# Reshaping a nanobody against a Corynebacterium DUF2218 protein

The target, a DUF2218 domain-containing protein from Corynebacterium: MTTESTAHVITDRPGRYGKQLTSHLGRRLQSSWDAEAEHGQITFGGEEFSGGLVGEVTLTAAEGTLLLELTTEEQHVEQIESVVGRHLVGFGKKDELNVSFERSNGTAGTSYTAADAPGPKPREER

The starting nanobody: QVQLVESGGGLVQPGRSLRLSCAASGYKISLYKLAWYRQAPGKQRELVASITPLSLAHYADSVKGRFTISRDNGKNTVYLQMNSLKPEDTAVYYCNVRALDYWGQGTQVTVSS

The site lies mostly on the target's beta strands and includes three glutamates, E4, E56 and E69. The nanobody's CDR2 loop covers the target's N-terminal strand and the area around E56, CDR1 meets target H39, and CDR1 and CDR3 both reach target E69. Residues are numbered sequentially along each chain, not by an antibody scheme.

All structures and outcomes here are computed rather than measured, and reflect how a structure prediction rates each variant's interface. Each step modifies the parent sequence, meaning the best design so far.

## CDR2 and the target's N-terminal strand

The first step substitutes L to Y at position 56, and the modelled interface deteriorates sharply. The leucine rests against target T2, G55 and T71, whereas the tyrosine variant cannot be placed reliably. The ring may be too large for this spot, but there are no dependable contacts to confirm that.

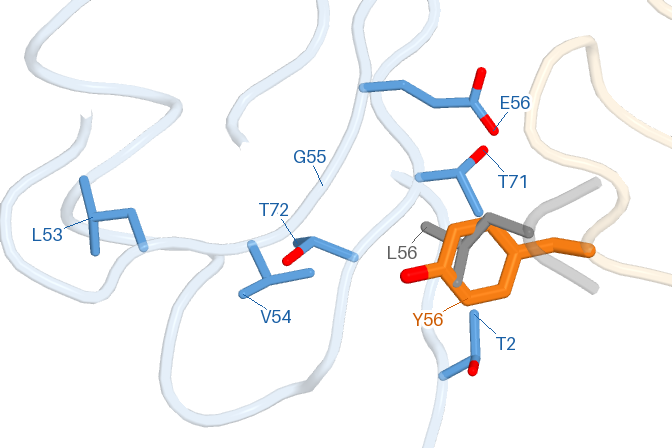
L to Y at position 56, with the old side chain gray, the new one orange and target residues, including T2, G55 and T71, blue. Dashes in these pictures mark polar contacts in a single prediction; the text counts only contacts that most of the models share.

Next come A to T at position 57 and H to Y at position 58. The modelled interface improves, and both enter the parent sequence. Position 57 keeps its backbone hydrogen bond to target T2. Y58 gives up the histidine's bonds to T2 but still lies against target T3 and E4, and now hydrogen-bonds to target S104. That longer reach may outweigh a lost salt bridge between nanobody R98 and target E69, though neither substitution is tested alone.

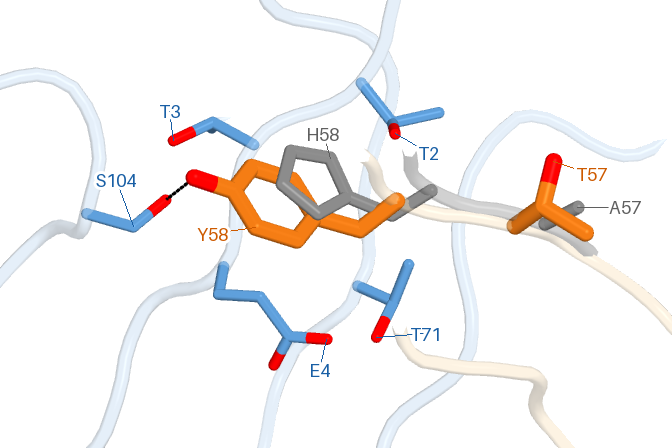
A to T at position 57 and H to Y at position 58, near target T2, T3, E4 and S104.

Pairing Y to N at position 27 with S to N at position 50 leaves the modelled interface about the same, so the parent sequence stands. Neither residue at 27 contacts the target consistently, and N50 preserves the serine's hydrogen bond to target E4. Nanobody K33 trades its salt bridge with target E69 for a hydrogen bond to target T71.

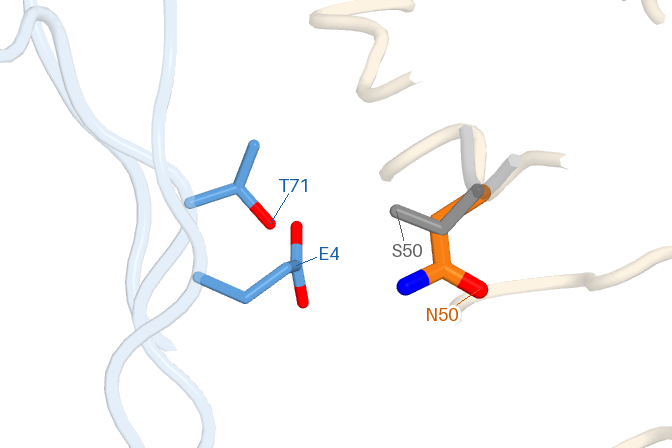
S to N at position 50, beside target E4 and T71.

## CDR1 and the contacts around target E4

With L to R at position 31, the modelled interface improves, and R31 is carried forward. Both residues make the same backbone hydrogen bond to target H39, so the contacts do not explain the gain. A charged side chain may simply suit this position better than a greasy one.

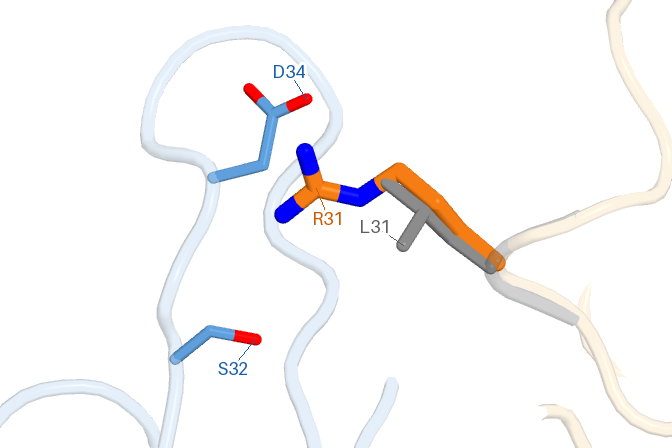
L to R at position 31, near target S32 and D34.

S to D at position 50 makes the modelled interface deteriorate severely. Serine hydrogen-bonds to target E4, while aspartate sets a negative charge beside that glutamate, making repulsion the likely cause. The salt bridge to target E69 also passes from nanobody K33 to R98.

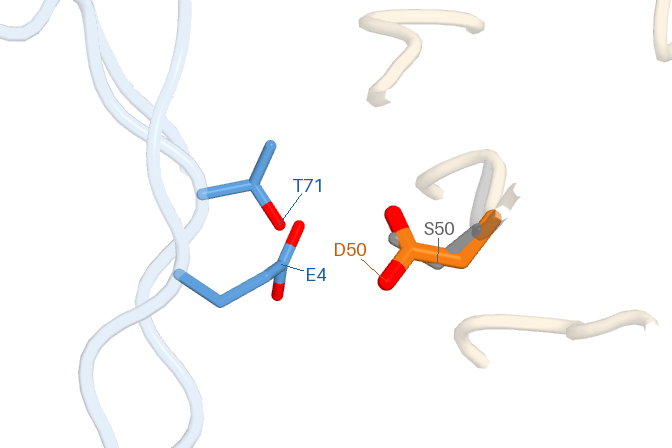
S to D at position 50, beside target E4 and T71.

The next step is Y to N at position 58, and the modelled interface deteriorates greatly. Asparagine still meets target T3 and E4 and adds a hydrogen bond to target T2, but no longer reaches S104. This suggests that the length and broad face of the tyrosine matter here.

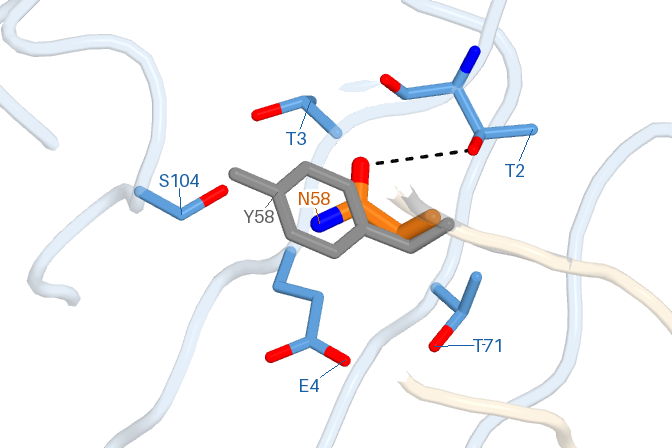
Y to N at position 58, with target T2, T3, E4 and S104.

After I to L at position 29, the modelled interface improves, and the parent sequence takes up L29. Neither isomer has a lasting contact with the target, although nanobody R98 recovers a hydrogen bond to target T6 seen in the starting design. The effect is presumably indirect, perhaps through the shape of CDR1.

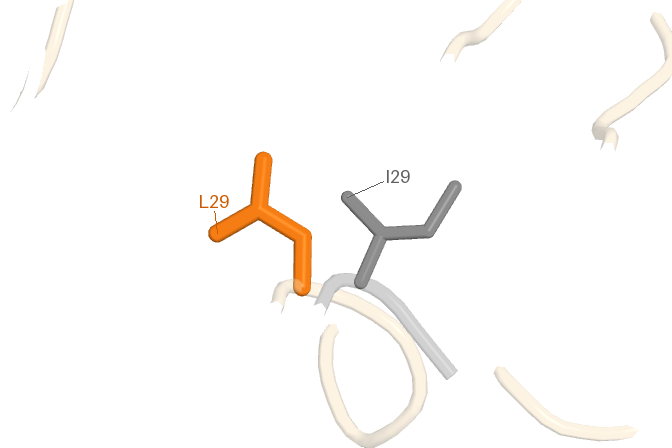
I to L at position 29, with no target residue close enough to draw.

## Polar contacts with target T6 and E4

Substituting R to V at position 98 causes a large deterioration of the modelled interface. Arginine hydrogen-bonds to target T6 and lies along target E69, whereas valine only grazes E69. A short, nonpolar side chain seems unable to span the gap to these polar partners.

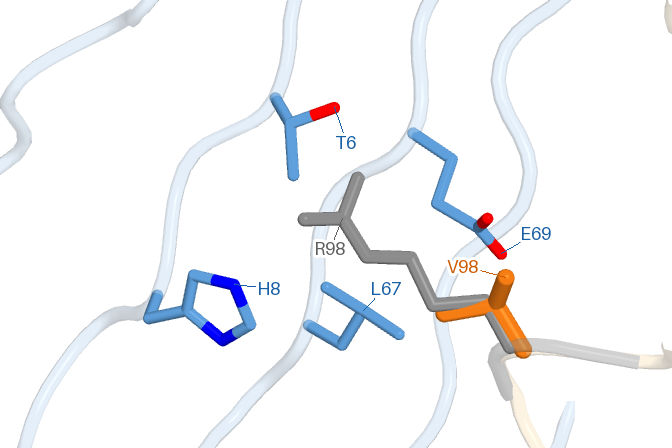
R to V at position 98, facing target T6, H8, L67 and E69.

Y to R at position 27 together with S to A at position 50 leaves the modelled interface essentially unchanged, and neither is kept. Position 27 loses only a glancing contact with target A37. Alanine cannot hydrogen-bond to target E4, and nanobody R98 loses its bond to target T6, so neither bond looks indispensable.

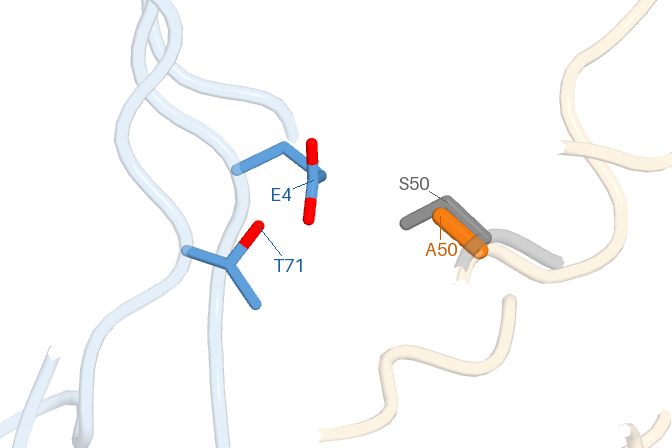
S to A at position 50, beside target E4 and T71.

## The strands bearing target H39, T58 and E69

When Y to L at position 32 is combined with T to K at position 57, the modelled interface deteriorates markedly. L32 still touches target H39, and K57 retains the backbone bond to target T2. Nanobody R98 loses its bond to target T6, but that loss is tolerated in the previous step. The contacts single out neither substitution.

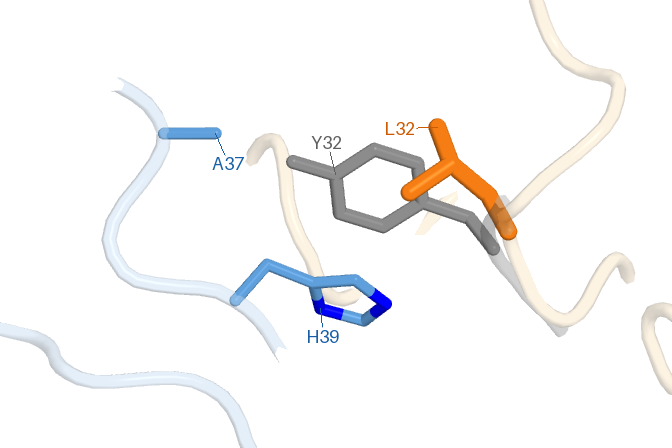
Y to L at position 32, near target A37 and H39.

P to H at position 53 brings a steep deterioration of the modelled interface. Proline sits against target T58, while histidine only brushes target Q41 and E56. Proline also restricts the backbone, so replacing it may cost both a snug contact and the shape of the CDR2 turn.

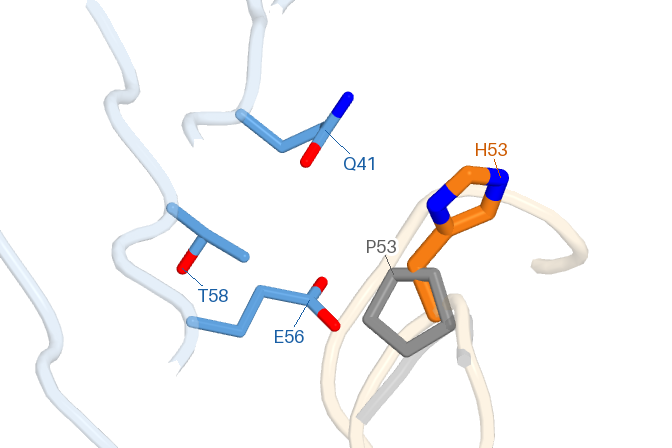
P to H at position 53, with target Q41, E56 and T58.

On changing Y to V at position 32, the modelled interface deteriorates strongly. Valine remains in contact with target H39, while nanobody K33 stops resting against target E4. An aromatic ring probably covers the histidine better than an aliphatic group does, which would also fit the earlier leucine variant.

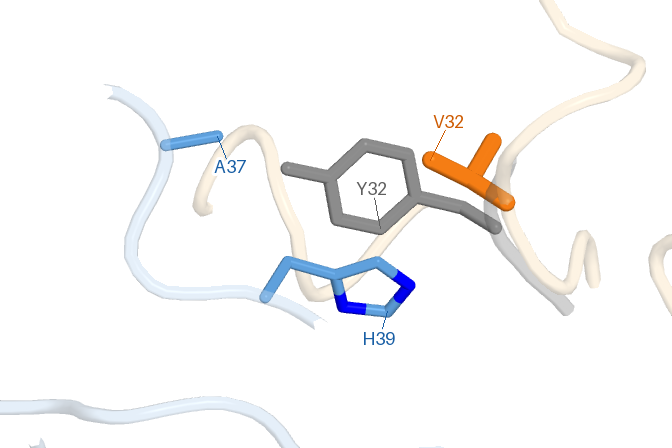
Y to V at position 32, near target A37 and H39.

The following step joins Y to F at position 27 with P to Y at position 53, and the modelled interface deteriorates sharply. F27 has no stable partner. Y53 leaves target T58 for Q41 and a backbone bond to E56. Meanwhile, nanobody R31 loses its bond to target H39, and K33 and L54 lose some packing. Given the histidine result, removing the proline is the likelier cause.

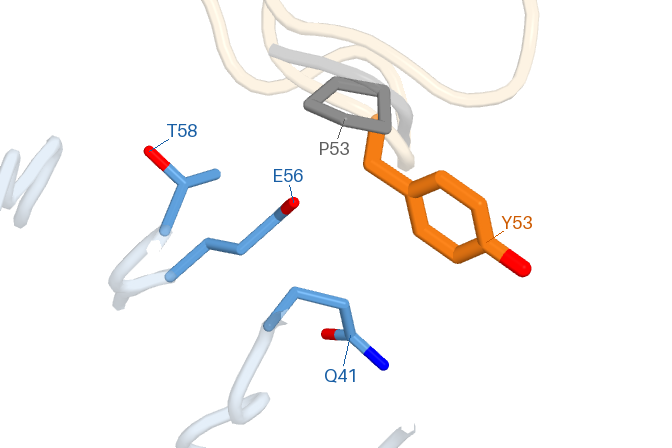
P to Y at position 53, with target Q41, E56 and T58.

With K to R at position 33, the modelled interface holds level, and lysine stays. Lysine forms salt bridges with target E4 and E69. Arginine keeps the first and hydrogen-bonds to target T58, T71 and the E69 backbone, while nanobody R98 takes over the second. Either positive side chain appears to suit this acidic patch.

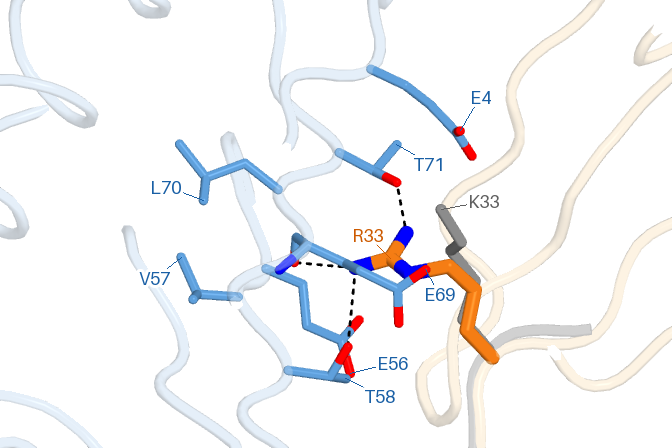
K to R at position 33, among target E4, T58, E69 and T71.

## The CDR2 tip and target E56

S to G at position 50 is tried with L to W at position 54, and the modelled interface deteriorates heavily. Tryptophan keeps the leucine's contacts with target T43 and E56 and adds Q30 and Q41. However, glycine loses the bond to target E4, and nanobody L56 and T57 lose contacts with target T2. Either a looser backbone or the bulky ring could be shifting CDR2, so extra contacts at one position are no guarantee of a gain.

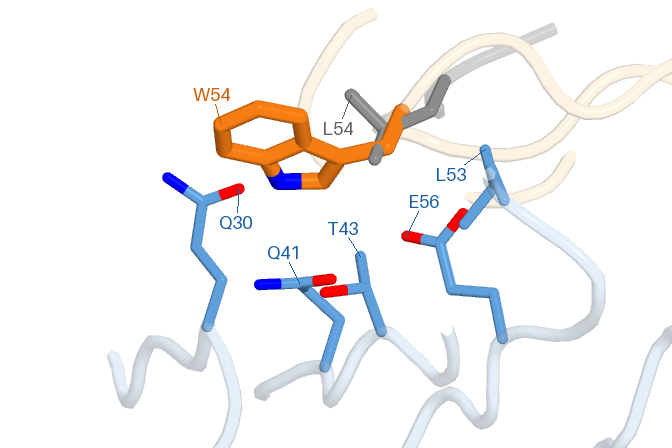
L to W at position 54, with target Q30, Q41, T43 and E56.

S to N at position 30 is tried with L to Y at position 54. The modelled interface improves, and both join the parent sequence. Position 30 has no regular target contact before or after. Y54 keeps the leucine's contacts, spreads onto target Q30 and Q41, and hydrogen-bonds to Q30, although nanobody Y58 loses its bond to target S104. A ring with a hydroxyl plausibly suits this polar surface, but its effect cannot be separated from that of N30.

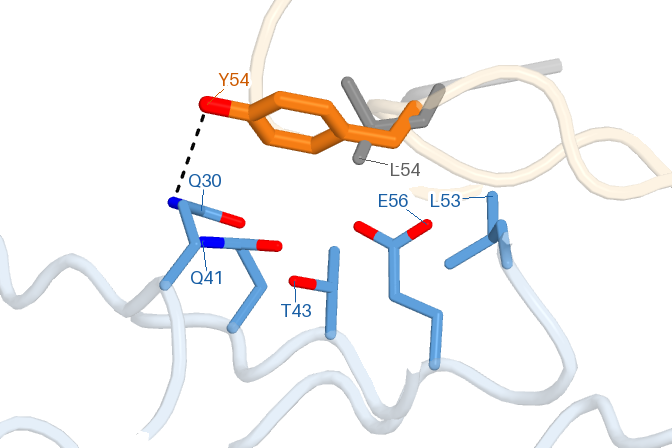
L to Y at position 54, with target Q30, Q41, T43 and E56.

Y to T at position 54 makes little difference to the modelled interface, so tyrosine remains. Threonine no longer reaches target Q30 or Q41, but keeps the contacts with target T43 and E56 and adds a hydrogen bond to E56. That bond may compensate for the smaller surface.

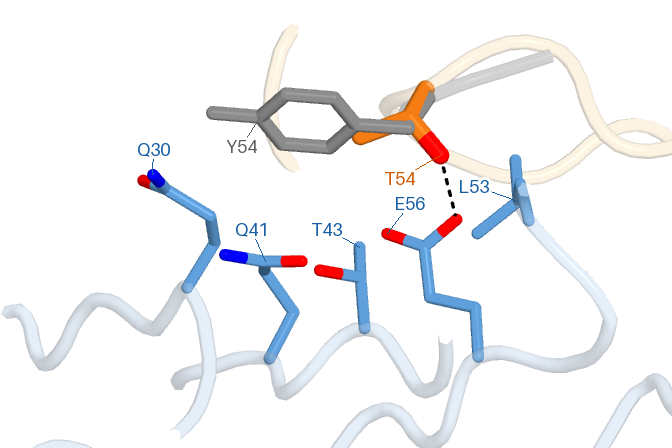
Y to T at position 54, with target Q30, Q41, T43 and E56.

## The interface as a whole

The best design carries L29, N30, R31, Y54, T57 and Y58. Its modelled interface is confidently predicted and greatly improved over the start.

Its sequence: QVQLVESGGGLVQPGRSLRLSCAASGYKLNRYKLAWYRQAPGKQRELVASITPYSLTYYADSVKGRFTISRDNGKNTVYLQMNSLKPEDTAVYYCNVRALDYWGQGTQVTVSS

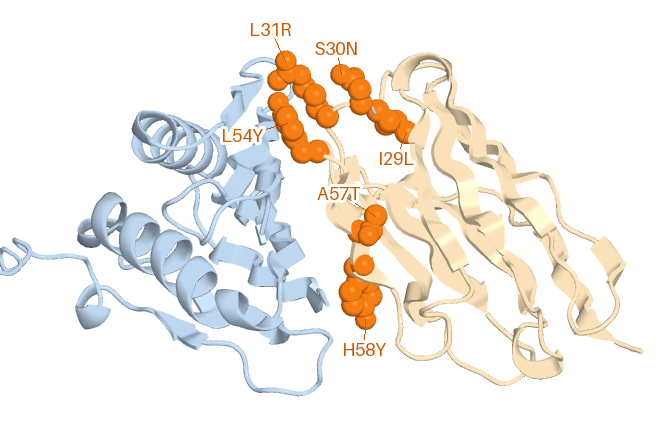
The final complex, with the target pale blue, the nanobody pale orange and side chains that differ from the start as orange spheres.

The predictions favor a binder that answers the target's glutamates with positive charge: lysine or arginine at position 33 near target E4 and E69, and a long arginine at 98 reaching target T6, H8 and E69. Position 50 accepts neutral serine, and apparently asparagine or alanine. They also favor tyrosine at 32 against target H39, tyrosine at 58 along the N-terminal strand, and proline at 53. Tyrosine and threonine serve about equally at 54, while L29 and R31 help for reasons the contacts leave unclear.

The predictions disfavor a negative charge at 50, tyrosine in place of leucine at 56, aromatic replacements for P53, and smaller side chains at 32, 58 or 98. Glycine at 50 combined with tryptophan at 54 is also best avoided.